Let's begin with an 83-residue minibinder and its target, a C-type lysozyme inhibitor domain-containing protein from Comamonadaceae. Every structure and binding outcome here is a computer prediction, not a measurement.

The target: MKTRLGVAMSLLLAGSAMAQTVLLSAEQVAVASQVHVGTLPCELGQTVVLLAEPGEAGYFSLRIGKARYRLAPELTTTGAVRLEDKGAGIVWLQLANKSMLMNQKQGKRVADECKSAVQLQVSDDMRRNPPASVLDESRPVGTEVVKK

The starting design: SKREEVKRIIRRLIRLSREGRKDEARRIARNLPPDLKREYLRVVEELAKRFDFKNKSGRNYVENSLGRGGWSFVMSLYFEVLQ

Structure prediction before any mutation:
């Protein structure tokens, strides 16, 4: 029992790690389950390594070159999967066909066209079967206005 | 429709950028009502899917719809809307 106090110092460090593991909502955990992890090739010869944090359910580490970020899932109203390091101003946006890494503070794309194997398949399908446009200019037909 | 409202907002924001009034554009985007913020994010995400150097149709569509420099600015405002 007497020597268990040295373990108490270790528990204090573990307590600090638990403070970093802020409780994520069930919705955030569900977002995390959709994240494509691994070594992701991007355009311009860049590579992102995105991994789940061991022991921190729902959190991820992202490495690009020498930079490393700790990301948490954010809820979206659009269906996109978004991870953020709010302190660093880093945003990982995962779309069906690609992901991109952005620096929010500088307003810059850090990496783009990052693709998992699943996203490559979706990208190929979209190339063969392009999705409907979402920015059609209003046309002078009026049918949509009249009837919904 | 919310989609048509967002299209008008995007045109206004791009115009402000071309006039050198980017801070005003950021303020407008940041202060959109929640339902228009949601539609703005949705529109931008769909444009991002289509803005691919390998997909000529998608790239040409985005450039024709937003004009020169419009995509970069609209994407930069994505972060203002998230706030």
């Amino acid at each position: 029992m007497k020597t268990r106090l040295g373990v108490a110092m270790s528990l204090l460090l573990a307590g600090s790690a638990m403070a970093q593991t802020v409780l994520l909502s069930a919705e955030q955990v569900a977002v995390a389950s959709q994240v494509h992890v691994g070594t992701l090739p991007c355009e311009l010869g860049q590579t992102v390594v995105l991994l789940a944090e061991p022991g921190e359910a729902g959190y991820f580490s992202l490495r690009i070159g020498k930079a490393r970020y700790r990301l948490a899932p954010e809820l979206t109203t659009t269906g996109a999967v978004r991870l953020e390091d709010k302190g660093a101003g880093i945003v990982w946006l995962q779309l069906a066909n690609k992901s991109m890494l952005m620096n929010q503070k500088q307003g810059k794309r850090v990496a783009d066209e990052c693709k998992s194997a699943v996203q490559l398949q979706v990208s190929d399908d979209m190339r063969r079967n392009p999705p409907a446009s979402v920015l059609d200019e209003s046309r002078p037909v009026g049918t949509e206005v009249v009837k919904k | 429709s919310k989609r048509e409202e967002v299209k008008r907002i995007i045109r206004r924001l791009i115009r402000l950028s071309r006039e050198g009034r980017k801070d005003e554009a950021r303020r407008i985007a940041r202060n959109l009502p929640p339902d228009l913020k949601r539609e703005y994010l949705r529109v931008v995400e769909e444009l991002a899917k289509r803005f691919d150097f390998k997909n000529k149709s998608g790239r040409n569509y985005v450039e024709n719809s937003l004009g020169r420099g419009g995509w970069s600015f609209v994407m930069s405002l994505y972060f203002e809307v998230l706030q």

The binder lays its third helix across the target's T77, T78, L95, N97 and K98. Its fifth helix meets the target around L93, M102 and Q104, while side chains from helices 1, 3 and 4 gather around a target loop running through P131 and L135. This design is our first running best, and each variant is built on the running best of the moment.

## E45->D

Binder E45, in helix 3, hydrogen-bonds to target T78 and rests against T78 and L95. E45->D keeps the charge but removes a carbon. Judged against the running best, this variant's predicted hold is far looser. It has no reliable placement on the target, so we can only infer that aspartate is too short to do glutamate's job.

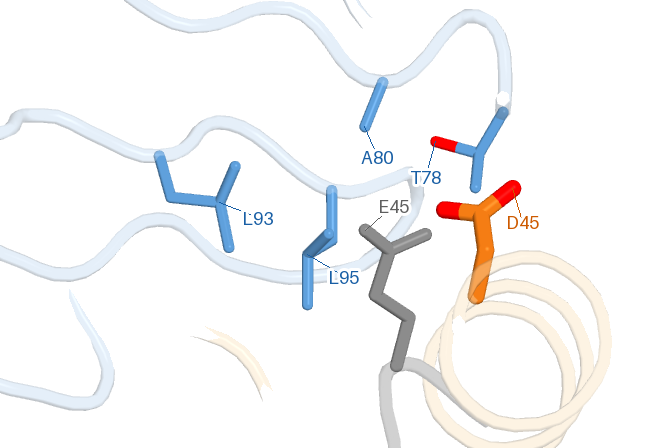
E45->D, with the old side chain in gray, the new one in orange, and target T78, A80, L93 and L95 in blue. Each close-up shows one of several predicted models, with close polar atoms joined by dashes; the description keeps to bonds found in a majority of the models.

## K49->R

One turn along, binder K49 touches target L95, and its backbone hydrogen-bonds to target N97. Put simply, K49->R is predicted to make the binder stick less tightly. The complex is too uncertain to read contacts from. Both residues are positive, so arginine's broader tip may be the difficulty.

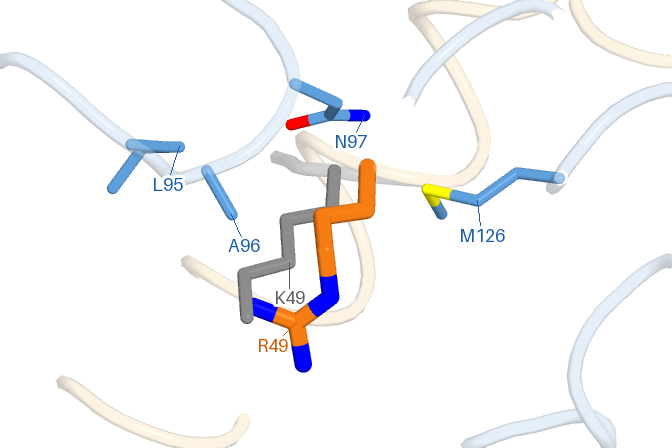
K49->R beside target L95, A96, N97 and M126.

## E45->M

Back at the glutamate facing target T78 and L95, E45->M substitutes a flexible, nonpolar chain. Adding it should make binding much weaker. No dependable binding geometry emerges. Methionine has the reach but is a poor hydrogen-bond partner for threonine, which suggests that length alone is not enough.

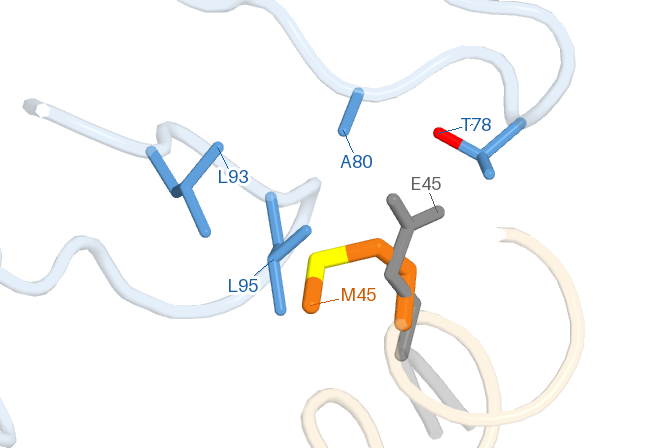
E45->M near target T78, A80, L93 and L95.

## E45->F

E45->F offers the same target pair, T78 and L95, an aromatic ring. The modelled grip is much looser than the running best's, and the binder's position is unresolved. A ring could in principle suit leucine, but it gives up the hydrogen bond and may be too bulky here.

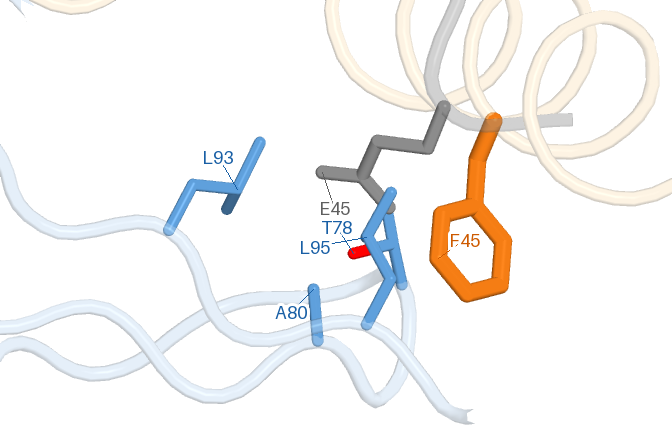
E45->F laid onto the earlier design's pose, with target T78, A80, L93 and L95.

## L47->V

Binder L47, also in helix 3, leans on L135 in the target's loop. L47->V keeps the position hydrophobic. In short, the binder is expected to stick far less tightly. We get no trustworthy contacts, but valine is shorter and less comfortable in a helix, and either could matter.

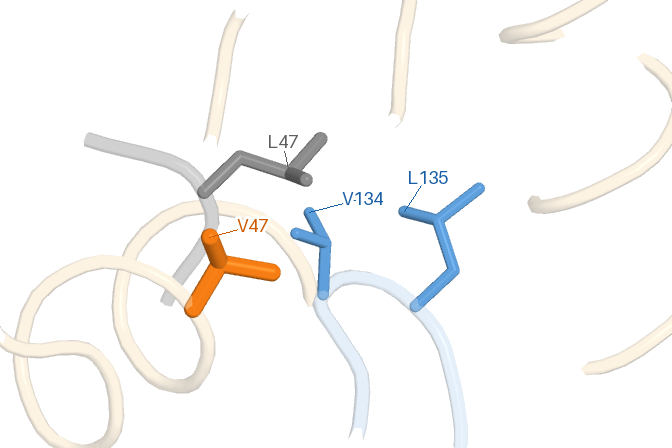
L47->V next to target V134 and L135.

## E45->Q

E45->Q preserves the shape of the side chain that meets target T78 and L95, while removing its charge. This mutation should weaken binding greatly. The binder cannot be placed with confidence. Glutamine can still form hydrogen bonds, so perhaps this site needs the stronger acceptor that a charged carboxylate provides.

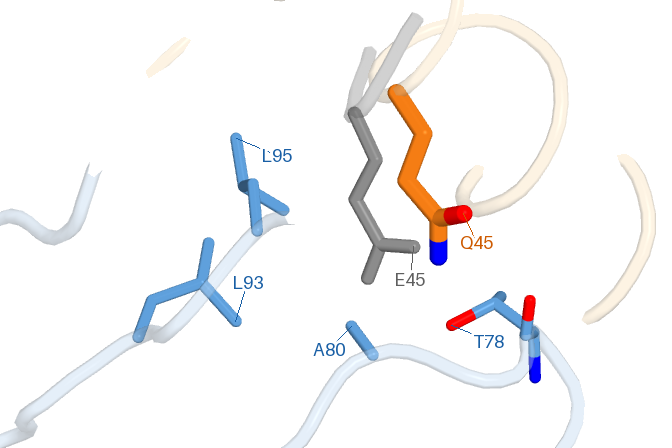
E45->Q superimposed on the earlier design's pose, alongside target T78, A80, L93 and L95.

## A48->S

Binder A48, in helix 3, hydrogen-bonds through its backbone to target K98. A48->S adds a hydroxyl. Compared with the running best, the computed hold is looser, and the docking is uncertain. Serine has the same backbone to offer, so the cost may come from its polarity or its lower preference for helices.

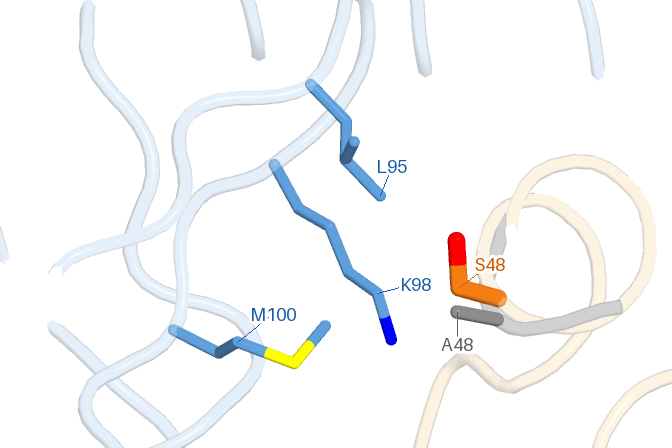
A48->S among target L95, K98 and M100.

## K49->Q

K49->Q puts a neutral amide in place of the lysine that touches target L95 and bonds through its backbone to N97. Simply put, the binder is predicted to stick more tightly. Q49 keeps both interactions and also nestles against N97, while binder S65 gains contact with target L135. Given the arginine result, a compact, uncharged side chain seems to suit this spot near target K98. We carry K49->Q forward.

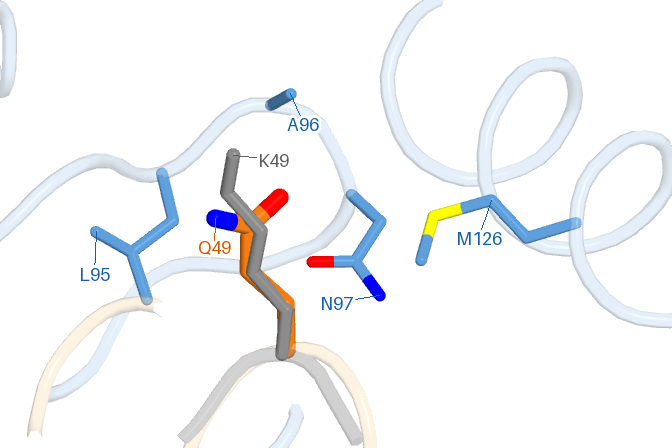
K49->Q with target L95, A96, N97 and M126.

## L41->P

Binder L41, in helix 3, only grazes target T78. Introducing L41->P should make binding far weaker, and no convincing complex forms. With so little direct contact to lose, the likely cause is structural: proline lacks the backbone hydrogen a helix needs, and this helix carries much of the interface.

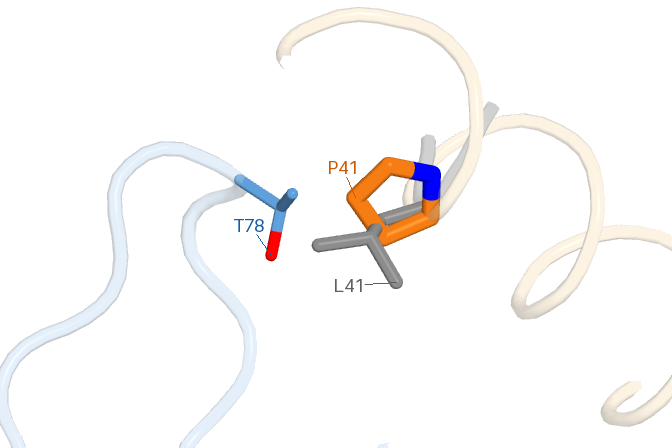
L41->P laid onto the earlier design's pose, near target T78.

## Y61->F

In helix 4, binder Y61 lies against target S133, hydrogen-bonding to it and to the backbone of V134 and L135. Y61->F removes just the hydroxyl. Set beside the running best, this variant has a far looser predicted hold. F61 merely brushes target S133 and D136, and those hydrogen bonds are gone. The hydroxyl appears to be what ties this ring to the loop.

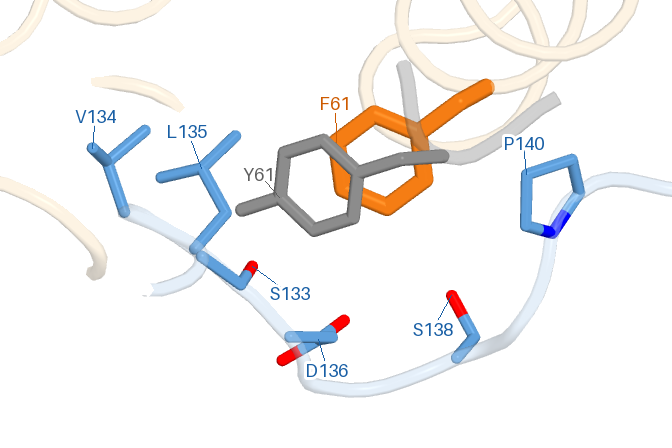
Y61->F beside target S133, V134, L135, D136, S138 and P140.

## E45->I

E45->I places a branched hydrophobic side chain where glutamate bonds to target T78 and touches L95. The prediction is that the binder sticks much less tightly, with no clear bound arrangement. Taken together, the substitutions here suggest that both glutamate's length and its carboxylate matter.

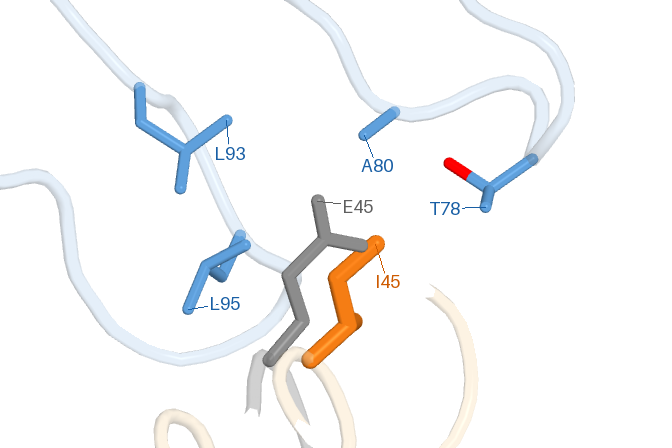
E45->I facing target T78, A80, L93 and L95.

## F51->Y

Binder F51, at the end of helix 3, makes a backbone hydrogen bond to target K98. Adding a hydroxyl with F51->Y should leave binding about the same. Y51 keeps that bond, plausibly because it does not involve the ring. A like-charge approach between binder E4 and target E137 disappears, without evident benefit. We keep F51.

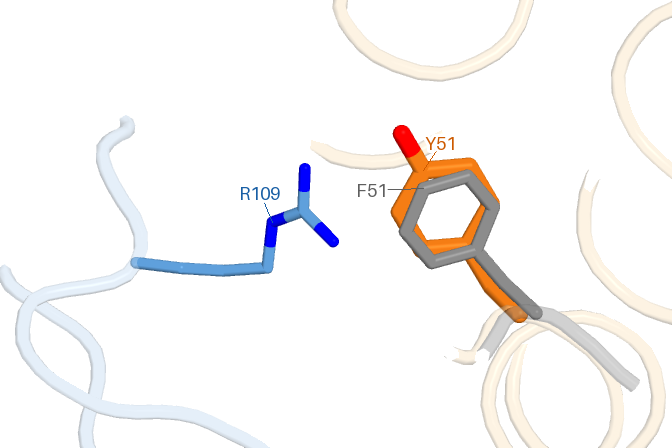
F51->Y shown with target R109.

## K7->F

Over in helix 1, binder K7 touches target L135, and K7->F trades its charged chain for a ring. Relative to the running best, the modelled hold is neither noticeably firmer nor looser. F7 contacts both V134 and L135 on the target, so extra hydrophobic contact does not automatically bring a gain. K7 stays.

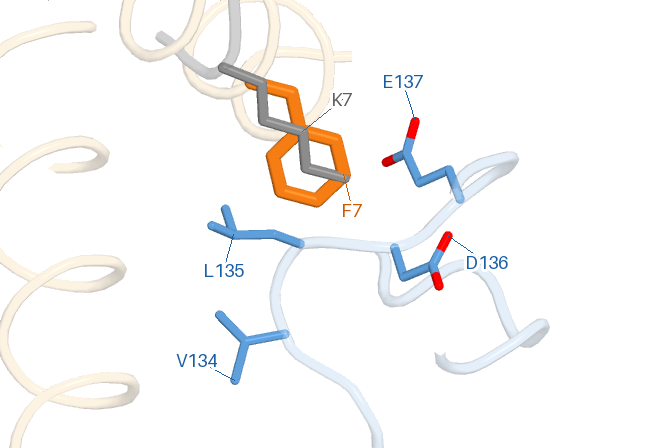
K7->F alongside target V134, L135, D136 and E137.

## R50->Q

Binder R50, in helix 3, rests on target P131 and V134 and hydrogen-bonds to the backbone of A132. Put plainly, R50->Q is expected to make the binder stick more tightly. Q50 bonds to the backbone of both A132 and V134. Binder F53 now touches target P131, and binder Y61 exchanges its bonds to target S133 and V134 for one to the P131 backbone. An amide can both donate and accept hydrogen bonds, which may suit this exposed loop. R50->Q joins the running best.

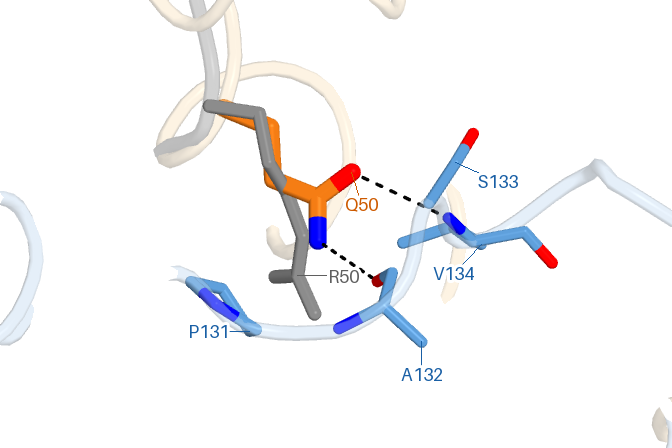
R50->Q against target P131, A132, S133 and V134.

## Q50->K

Q50->K returns a positive charge to the position now bonded to the backbone of target A132 and V134. That should make binding much weaker. K50 bonds to the backbone of target P131 and A132 and touches V134, much as arginine did. Among other shifts, binder F53 leaves target M126 and P131 for E43. New hydrogen bonds also appear elsewhere, so the contacts don't fully explain the drop, but long, positive side chains may hold this loop less favorably. We retain Q50.

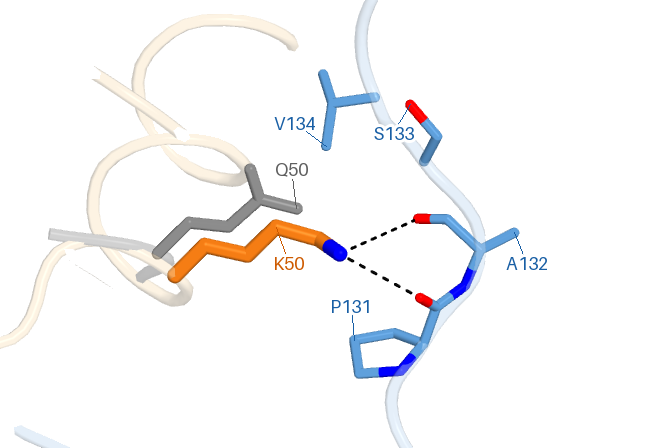
Q50->K near target P131, A132, S133 and V134.

## F79->M

In helix 5, binder F79 sits on target V91, M102 and Q104. F79->M replaces the rigid ring with a flexible chain. Judged against the running best, the predicted hold is firmer. M79 gives up V91, keeps M102 and Q104, reaches target G107 and K108, and bonds through its backbone to Q104. Farther off, binder R3 and D52 form salt bridges with target E137 and K115, respectively. Methionine may follow the surface more closely and let the whole binder resettle. We carry it forward.

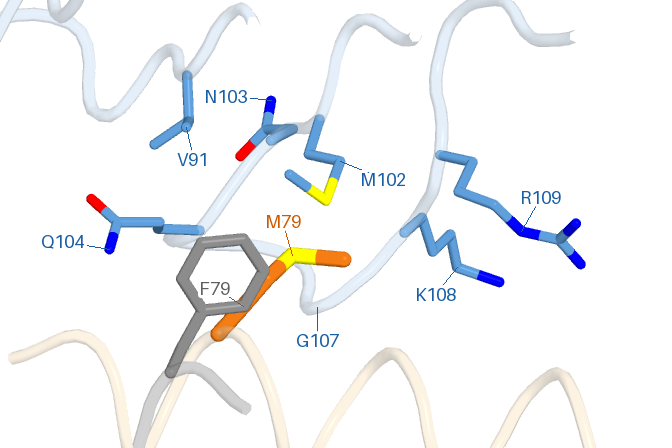
F79->M among target V91, M102, N103, Q104, G107, K108 and R109.

## Y78->Q

Next door, binder Y78 covers target L93 and M102, and Y78->Q swaps its ring for a smaller, polar group. The binder is predicted to stick far less tightly. Q78 scarcely reaches M102, binder M79 loses target G107 and K108, and binder S72 loses its hydrogen bond to target R109. The ring probably seats this part of helix 5 on the hydrophobic patch. Y78 stays.

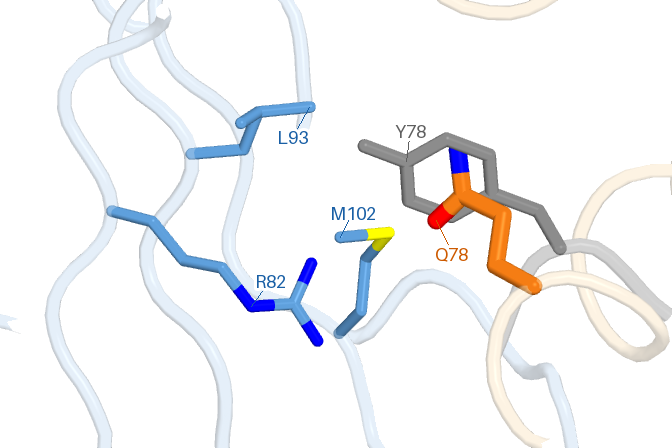
Y78->Q with target R82, L93 and M102.

## What this target wants

The overall best design is K49->Q + R50->Q + F79->M, with a confidently modelled interface and far better predicted binding than the start.

Its sequence: SKREEVKRIIRRLIRLSREGRKDEARRIARNLPPDLKREYLRVVEELAQQFDFKNKSGRNYVENSLGRGGWSFVMSLYMEVLQ

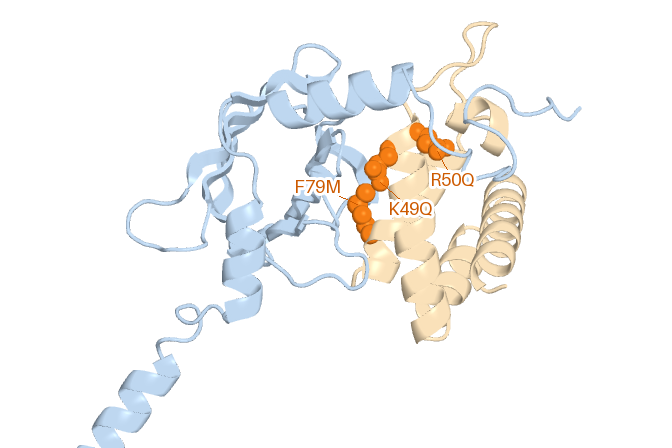
The whole final complex, with the target in pale blue, the binder in pale orange, and the side chains that differ from the start as orange spheres.

The predictions favor keeping the binder's anchors: glutamate at 45 for target T78, leucine at 47 for target V134 and L135, a tyrosine hydroxyl at 61 for the loop around target S133, and the tyrosine ring at 78 over target L93 and M102. They prefer neutral glutamine to lysine or arginine at binder positions 49 and 50, alanine to serine at 48, and flexible methionine to phenylalanine at 79. Positions 7 and 51 tolerate the aromatic substitutions tried, without gain.

They argue against replacing the binder's E45, even with a close relative, against shortening L47 or Y78, and against putting proline into helix 3. Broadly, they favor nonpolar side chains that fit the hydrophobic face of the target's strands, and uncharged hydrogen-bonding groups that reach the backbone of its loop.